Fitting a nanobody to an acidic face of acyl carrier protein

A methionine projects from a helix of the acyl carrier protein of Acholeplasmataceae, its flexible, nonpolar side chain flanked by isoleucines and glutamates. This mixed surface is the site for the nanobody considered here. All structures and binding effects described below come from computation, and none has been measured.

The target sequence is: MIFERIKELVVQEMNIPAEKVSLESRIAEDLGADSIDAIELIMGVEEEFDIEISDDEAMNIKTIGDLVAVITKLKA

The starting nanobody is: QVKLEESGGGLVQAGGSLRLSCAASERLNDNSSVAWFRQAPGAEREFVAVIRWRSGSTYYADSVKGRFTISRDNAKVTVYLQMNNLKREDTAVYFCAVREKTYEGGELEIDTYWGQGTQVTVSS

Modelled complex:
């Protein structure tokens, strides 16, 4: 499932307990990601799913749910 | 401890090119990424570009996209930043940073190492 793969990436790319990761989690505010953490996560997602997330799409990703939605759209 | 040495900075005319280098003192693990940041006088340090060591995947700040290229040489354990079409606003001290991720007993450890910086000055 896309969400479970993203949760693994968040744990792998950031120092965040898996228990804190939900669809509603805000990447910066709730998970504490700084700018480089967010960039690394986007890059990890692009590699994992073999997709390209545009700068405009990346700027609009605020929650894990937003990220899942973008991946779902691009893999469709 | 990983030590980083930046070089290649200097004075260049607007529209010109420079190539920065960041040499690491030891091999980087596959989970590493190497980034360039810059800091202009009186400004906060800002992200420029990053390359993931294993994949070679890159990402650029909007302000440098299309003008700068980040690359790596695994054998020399060196990361490069090719800067083309330089503008006066590119004037800053450029820093390289290595982020290494290590898993110990299922726990993630992230270590960040910074270089001393190299000055880039773009004149009109």
């Amino acid at each position: 499932m896309i969400f479970e793969r993203i949760k693994e990436l968040v744990v792998q790319e950031m120092n965040i307990p898996a228990e804190k990761v939900s669809l509603e989690s805000r990447i910066a505010e709730d998970l504490g990601a700084d700018s480089i953490d967010a960039i690394e996560l986007i890059m990890g997602v692009e590699e994992e799913f073999d997709i390209e997330i545009s700068d405009d799409e990346a700027m609009n990703i605020k929650t894990i749910g937003d990220l899942v939605a973008v991946i779902t759209k691009l893999k469709a | 401890q990983v030590k980083l040495e930046e070089s290649g900075g200097g004075l260049v005319q607007a529209g010109g090119s420079l190539r920065l280098s960041c040499a690491a003192s030891e091999r980087l693990n596959d989970n590493s990424s190497v980034a360039w940041f810059r800091q202009a006088p009186g400004a906060e340090r800002e992200f420029v570009a990053v390359i993931r060591w294993r994949s070679g995947s890159t990402y650029y700040a909007d302000s440098v996209k299309g003008r700068f290229t980040i690359s790596r040489d695994n054998a020399k354990v060196t990361v490069y930043l090719q800067m083309n079409n330089l503008k006066r606003e590119d004037t800053a001290v450029y820093f390289c940073a290595v982020r290494e991720k290590t898993y110990e007993g299922g726990e993630l450890e992230i270590d960040t190492y910074w270089g001393q910086g190299t000055q880039v000055t773009v004149s009109s």

Residues are numbered sequentially along each chain, not by an antibody convention. The methionine is target Met43, and in the starting model the binder covers it with Val50, Arg52 and Tyr59 of CDR2, its second binding loop. Framework residues Phe37 and Phe47 rest against target Ile36, while CDR3 reaches the target segment from Gln12 to Asn15. Each variant is made from, and compared with, the working design, meaning the best sequence so far. Replacements are always in the binder.

The variant Arg52Gln/Leu108Ile is predicted to impair binding. In the working design, Arg52 forms salt bridges with target Glu13, Glu40 and Glu47, and Leu108 lies against target Met14 and Asn15. Glutamine removes a charge and isoleucine moves a branch nearer the backbone, but the variant cannot be placed reliably on the target, and neither change can be singled out.

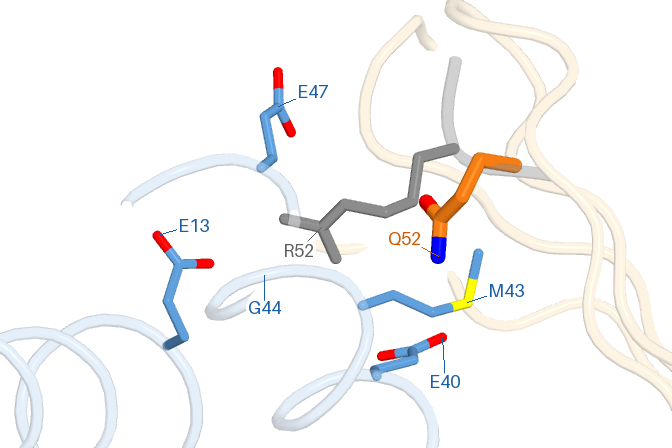
Arg52Gln near target Glu13, Glu40, Met43 and Glu47, with the old side chain gray, the new one orange and target residues blue. Only one of the repeated predictions is pictured each time, with dashes for its possible hydrogen bonds; the text counts only contacts that most of the models share.

Leu108Gln alone gives a predicted loss. A polar amide takes the place of the leucine beside target Met14 and Asn15. Lost nonpolar contact may be the cost, although no dependable model shows where the glutamine goes.

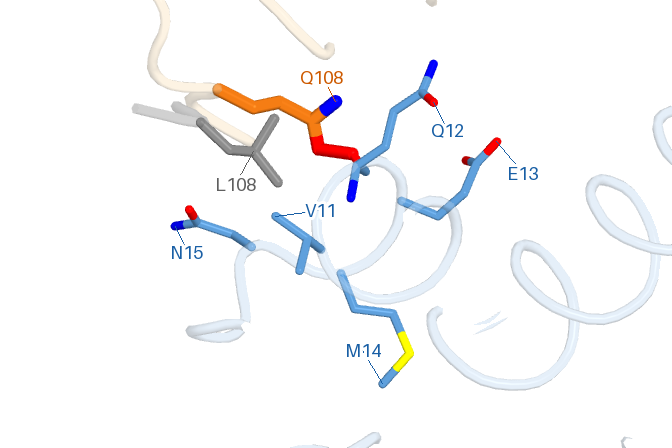
Leu108Gln beside the target segment from Val11 to Asn15.

Arg52Asn/Tyr59Phe/Lys101Tyr/Leu108Pro is much less likely to bind, by the model. Binder Arg52 and Lys101 both pair with target Glu13 in the working design, and both lose their charge. Tyr59, over target Ile39 and Met43, loses its hydroxyl, and proline constrains the CDR3 backbone. The bound arrangement is uncertain, so any of these may contribute.

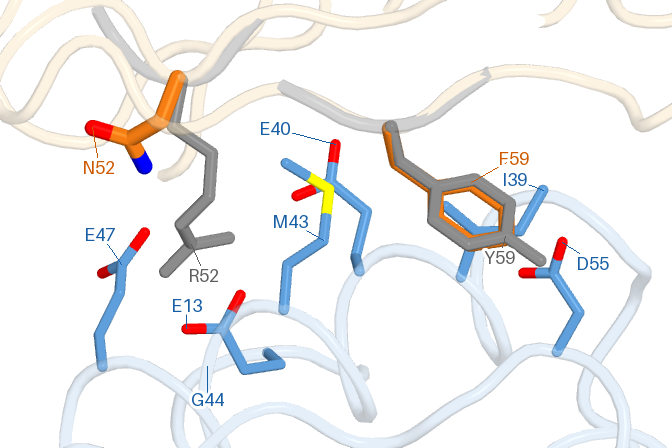
Arg52Asn and Tyr59Phe, laid onto the earlier design's pose, near target Glu13, Ile39, Glu40, Met43 and Glu47.

Ser33Arg/Val50Ile/Arg99Trp/Leu108Trp is predicted to be harmful. Before the change, Ser33 in CDR1 hydrogen bonds to target Glu40, and Arg99 in CDR3 touches target Ile36 while pairing with Asp37 and Glu40. Every replacement adds bulk, so crowding is plausible, as is a cost from the lost salt bridges. No reliable structure distinguishes these explanations.

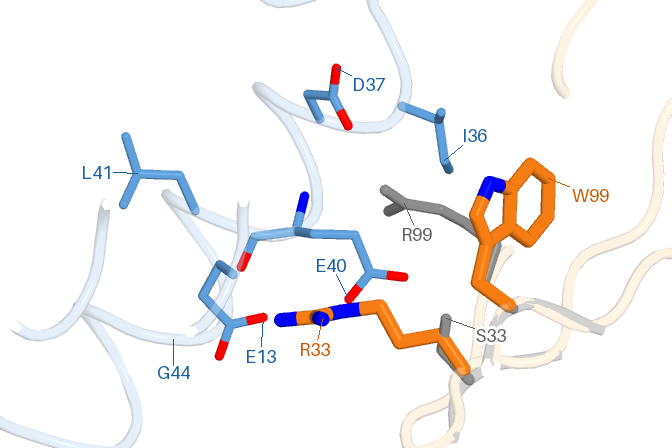
Arg99Trp and Ser33Arg, superimposed on the earlier design's pose, near target Ile36, Asp37 and Glu40.

A large predicted loss follows from Ser57Gly/Tyr59Ile/Tyr103Phe/Leu108Tyr. The working design has hydrogen bonds from Ser57 to target Glu47 and from Tyr103 to the backbone of target Gln12. The variant removes both hydroxyl groups and reshapes the side chains facing target Met43 and Met14. Its own contacts remain unresolved.

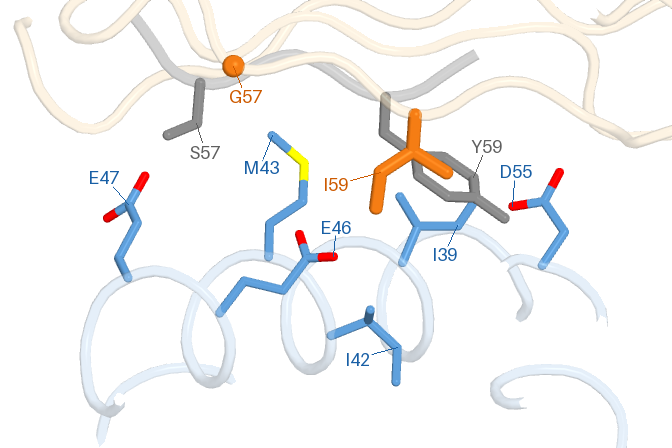
Tyr59Ile and Ser57Gly near target Ile39, Met43, Glu46 and Glu47.

Ser33Asp is predicted to impair binding severely. It puts a carboxylate where serine hydrogen bonds to target Glu40. Repulsion is a reasonable suspect in this particular sequence, but the model finds no convincing complex in which to check it.

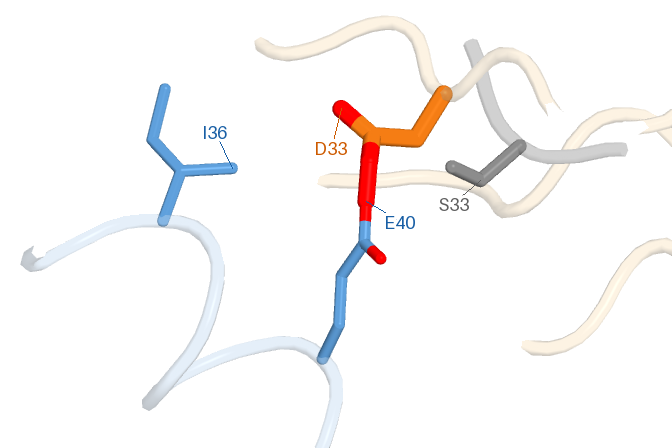
Ser33Asp beside target Ile36 and Glu40.

With Ser57Pro/Tyr59Leu/Arg99Pro/Tyr103Phe, the model makes binding far less likely. Proline can reproduce neither the hydrogen bond from Ser57 to target Glu47 nor the salt bridges of Arg99, and it may distort both loops. The ring over target Met43 and the hydroxyl of binder Tyr103 also go. No trustworthy placement emerges, and the starting sequence remains the working design.

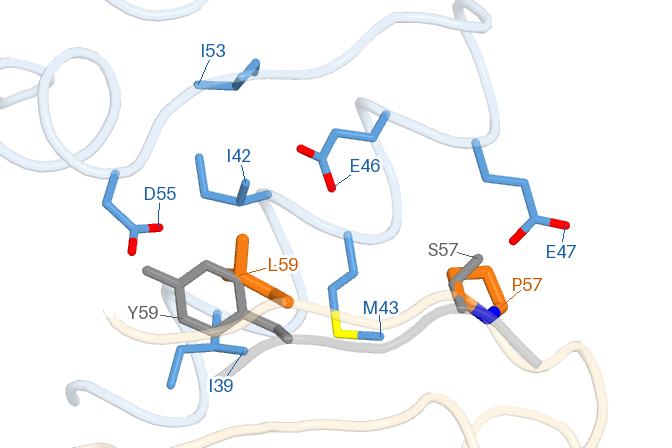
Tyr59Leu and Ser57Pro near target Ile39, Ile42, Met43 and Glu47.

Val50Ala/Tyr59Arg/Leu108Gln/Thr112Asp is predicted to improve binding and becomes the working design. Where Tyr59 offered only packing, Arg59 lies along target Ile42 and Met43, forms salt bridges with Glu46 and Asp55, and hydrogen bonds to the backbone of Ile53. Arginine suits such a boundary because it has a hydrocarbon stem and a charged tip. The smaller Ala50 still touches target Met43.

In CDR3, Gln108 hydrogen bonds to target Asn15 and the backbone of Gln12. Asp112 meets target Ile36, where threonine had no lasting contact, although it also approaches the like charge of Asp34. Leu108Gln alone was a predicted loss, so it is either outweighed here or helped by its new surroundings. The gain belongs to the set.

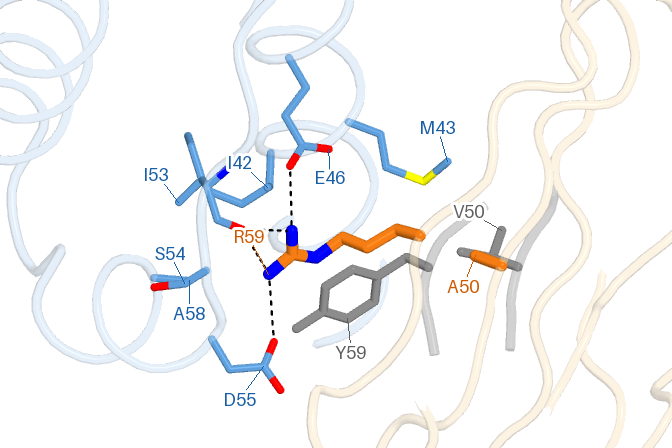
Tyr59Arg and Val50Ala near target Ile42, Met43, Glu46, Ile53 and Asp55.

Arg99Leu is less likely to bind, by the model. In the current working design Arg99 pairs with target Asp34 and Asp37 and rests on Ile36. Leucine keeps contact with Ile36 and touches Asp37, but cannot form salt bridges. Binder Asp112 also comes close to target Asp37, suggesting that the arginine helps offset a cluster of negative charges.

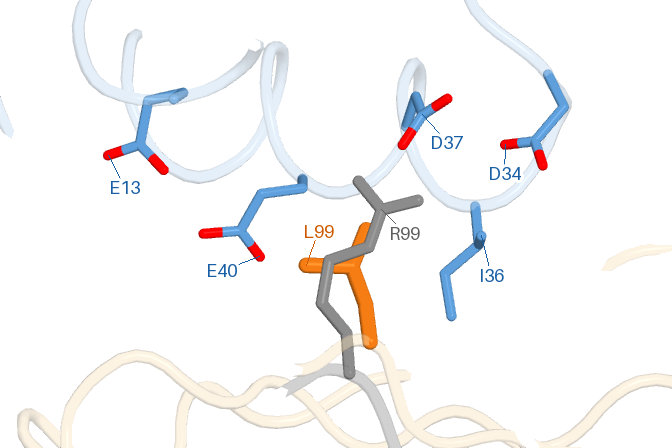
Arg99Leu among target Asp34, Ile36, Asp37 and Glu40.

For Arg99Gly, the predicted loss is large. Glycine gives up the same salt bridges and only grazes target Ile36 and Glu40. Contacts elsewhere disappear too, including the bond from binder Lys101 to the backbone of target Glu13. Comparison with leucine suggests that both the charge and the bulk of arginine contribute.

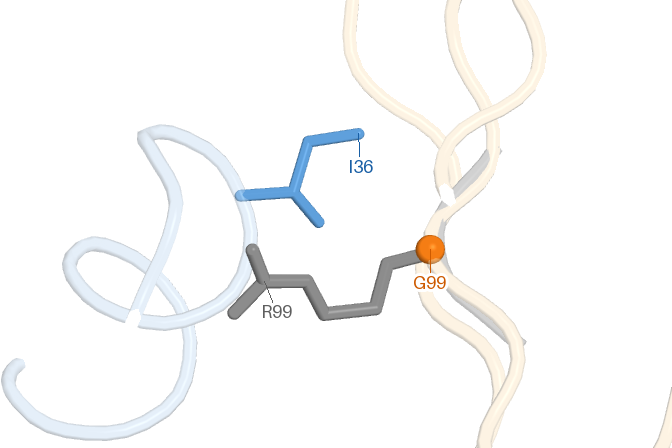
Arg99Gly beside target Ile36, with the old binder laid onto the new pose.

Arg52Tyr is predicted to be harmful. Tyrosine preserves contact with target Met43 and a hydrogen bond to the backbone of Glu40, and it leans on Glu47. The salt bridges to Glu13, Glu40 and Glu47 are lost. Charge and shape change together, so this variant alone cannot separate them.

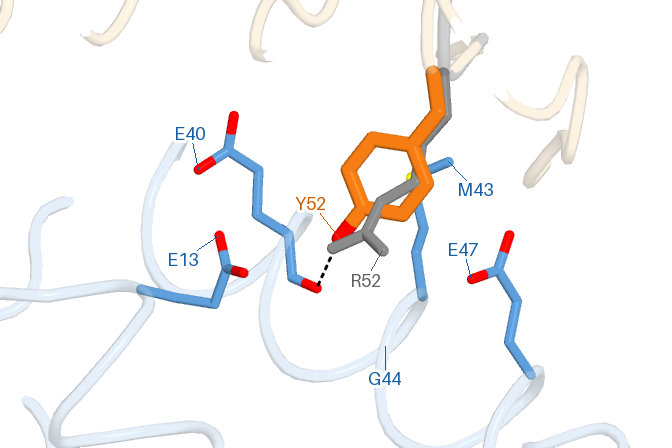
Arg52Tyr near target Glu13, Glu40, Met43 and Glu47.

Arg52Ala is predicted to be roughly harmless. Alanine loses the same salt bridges and hardly reaches target Met43, while binder Gln108 gains a bond to the backbone of target Glu13. Lost charge is therefore an insufficient explanation for the tyrosine result, which may instead reflect the awkward fit of a rigid ring. With no gain predicted, Arg52 stays.

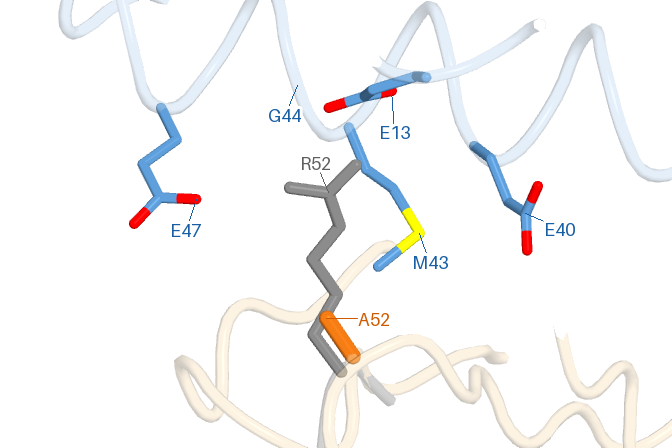
Arg52Ala near target Glu13, Glu40, Met43 and Glu47.

Ser57Lys brings a predicted gain and is carried forward. Serine reaches only target Glu47. Lysine gives up that hydrogen bond but extends across Met43, Glu46 and Glu47 and forms a salt bridge with Glu46. As at binder position 59, a long cationic side chain appears to serve both the methionine and its acidic border.

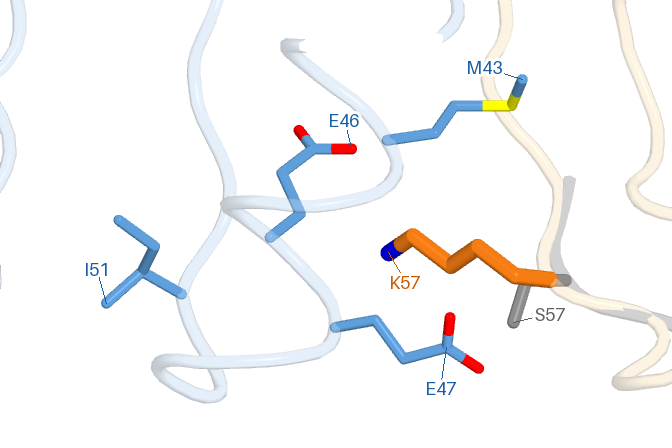
Ser57Lys beside target Met43, Glu46 and Glu47.

Ile110Leu/Asp112Phe is predicted to impair binding. Ile110 only brushes target Glu13, whereas Leu110 settles against Met14 and Asn15. Phe112 contacts target Ile36 and removes the like charge near Asp34. These changes look attractive locally, but other contacts shift, and binder Arg99 loses its salbridge with target Asp34 while gaining a bond to the backbone of Glu13. The rearrangement may cost more than the added packing returns.

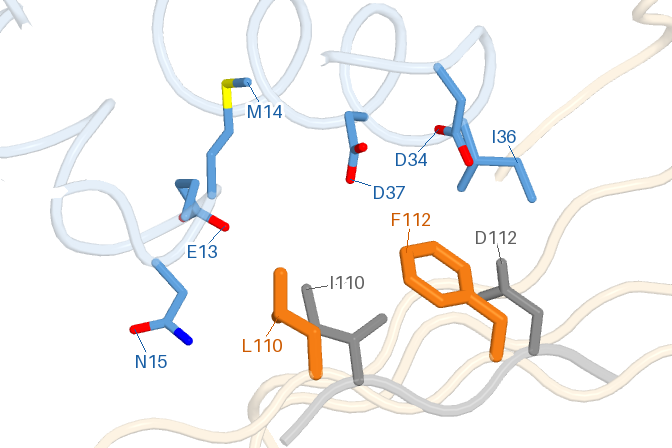
Ile110Leu and Asp112Phe near target Met14, Asn15, Asp34 and Ile36.

Lys57Arg/Lys101Arg gives a predicted loss. Arg57 remains against target Glu46 and Glu47 but lacks the lysine's salt bridge and its contact with Met43. At binder position 101, a salt bridge to target Glu13 is exchanged for one to Asp37, and binder Ser55 loses its bond to target Glu47. Net charge is unchanged, which points to side-chain geometry as the likely cause.

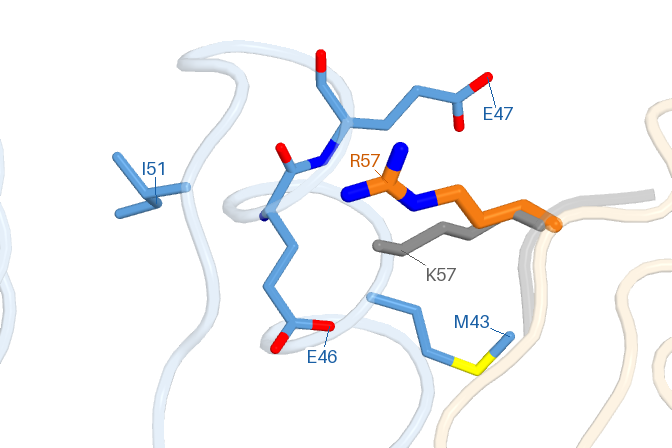
Lys57Arg beside target Met43, Glu46 and Glu47.

Ser55Ile leaves predicted binding about the same. A hydrogen bond to target Glu47 becomes a packing contact with that residue, with small adjustments elsewhere. The bond seems replaceable, but the working design keeps serine.

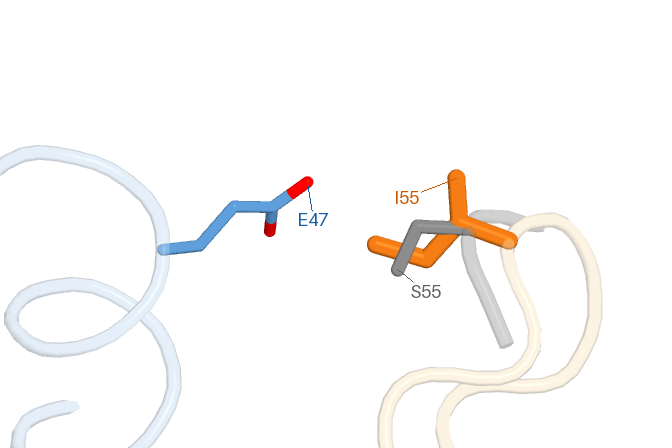
Ser55Ile beside target Glu47.

Gln108Thr is about as likely to bind as the working design, by the model. Threonine keeps the bond to the backbone of target Gln12, the packing against Asn15, and the bond from its own backbone to Asn15. A shorter polar residue apparently does the same job, and Gln108 is retained.

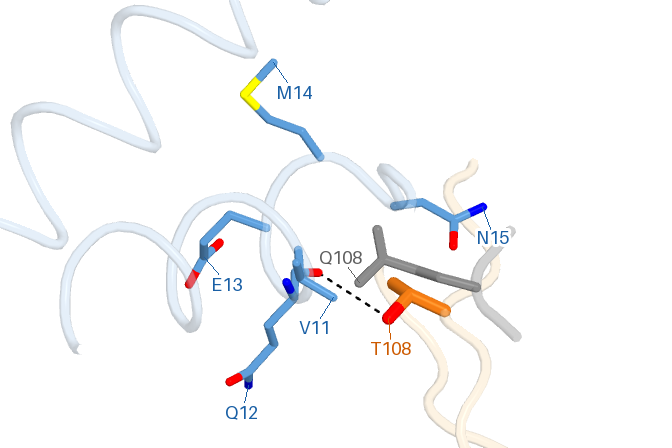
Gln108Thr beside the target segment from Val11 to Asn15.

Ser33Asp/Gly106Ser is predicted to be helpful, and both replacements enter the working design. Asp33 still touches target Glu40 but trades a hydrogen bond for a close like charge. Gly106 barely reached target Asn15, and Ser106 has no persistent contact. Elsewhere, binder Phe37 gains contact with target Ser35, Ala97 with Ile36, and Arg99 with the backbone of Glu13, while Lys101 loses its salt bridge to Glu40. Contacts at the replaced positions do not explain the gain. Ser33Asp alone was a large predicted loss in the starting sequence, so its effect probably depends on Ser106 or on the replacements adopted since.

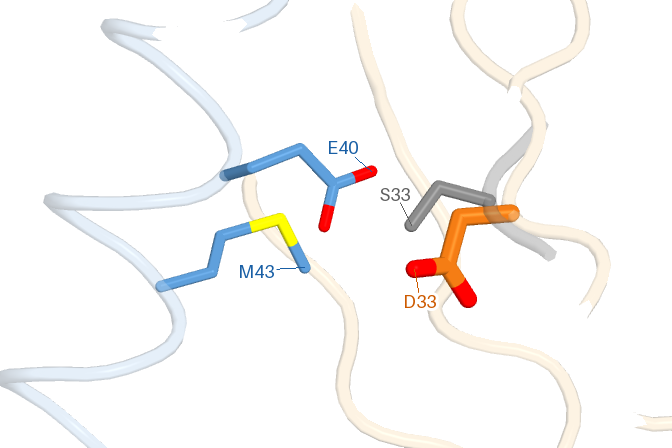
Ser33Asp near target Glu40 and Met43.

Asp33Ser/Lys57Ser/Arg59Tyr/Gln108Leu, which restores the starting residues at these positions, is predicted to be very harmful. The serines recover their hydrogen bonds to target Glu40 and Glu47, and Tyr59 still covers target Ile42 and Met43. However, the salt bridges from positions 57 and 59 vanish, as do the hydrogen bonds of Gln108 and the pairing of Arg52 with target Glu13 and Glu40. The result supports the adopted residues as a group without ranking them.

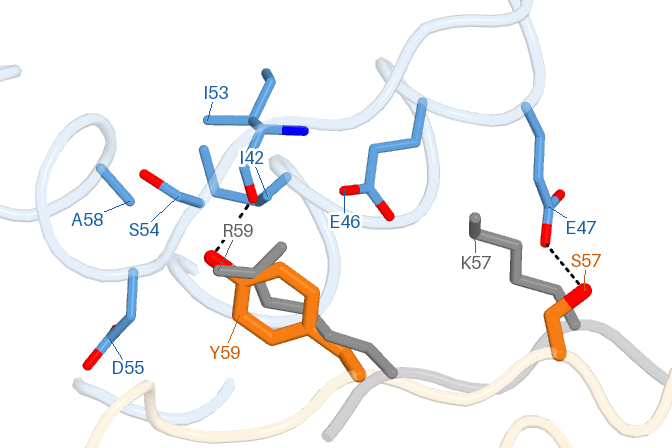
Arg59Tyr and Lys57Ser near target Ile42, Glu46, Glu47, Ile53 and Asp55.

The best design overall carries Ser33Asp/Val50Ala/Ser57Lys/Tyr59Arg/Gly106Ser/Leu108Gln/Thr112Asp. By the model it is far more likely to bind than the starting nanobody, although its interface is predicted with only moderate confidence.

Its sequence is: QVKLEESGGGLVQAGGSLRLSCAASERLNDNSDVAWFRQAPGAEREFVAAIRWRSGKTRYADSVKGRFTISRDNAKVTVYLQMNNLKREDTAVYFCAVREKTYEGSEQEIDDYWGQGTQVTVSS

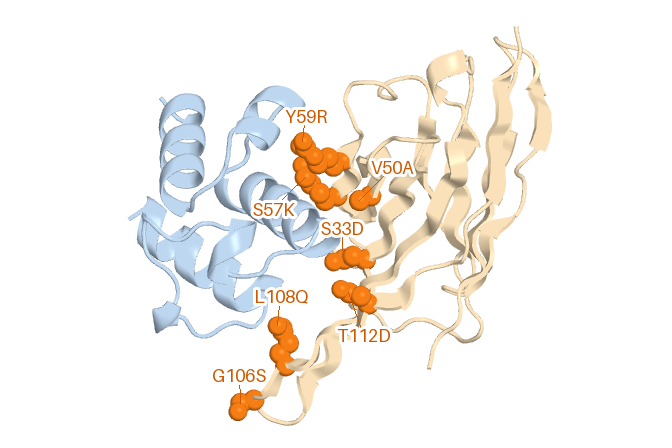
The final complex, with the target pale blue, the binder pale orange and side chains that differ from the start as orange spheres.

The predictions favor a binder that covers the target's nonpolar strip of Ile36, Ile39, Ile42 and Met43 while reaching the acids around it with long, positive side chains. The clearest cases are Lys57, spanning target Met43 and Glu46, and Arg99, spanning target Ile36, Asp34 and Asp37. Arg59 fits the same pattern, though it is tested only in combination, and framework Phe37, Phe47 and Trp114 supply aromatic packing. In the improved setting, either glutamine or threonine at binder position 108 provides hydrogen bonds to target Gln12 and Asn15. Position 52 tolerates alanine, and position 55 isoleucine.

The predictions disfavor shortening or neutralizing Arg99, placing tyrosine at 52, exchanging Lys57 and Lys101 together for arginine, and combining Leu110 with Phe112. Every variant that introduces a loop proline also fares badly in the model, though always alongside other changes. Asp33 and Gln108 are favored only in company with other replacements, and should not be transferred alone into the starting sequence.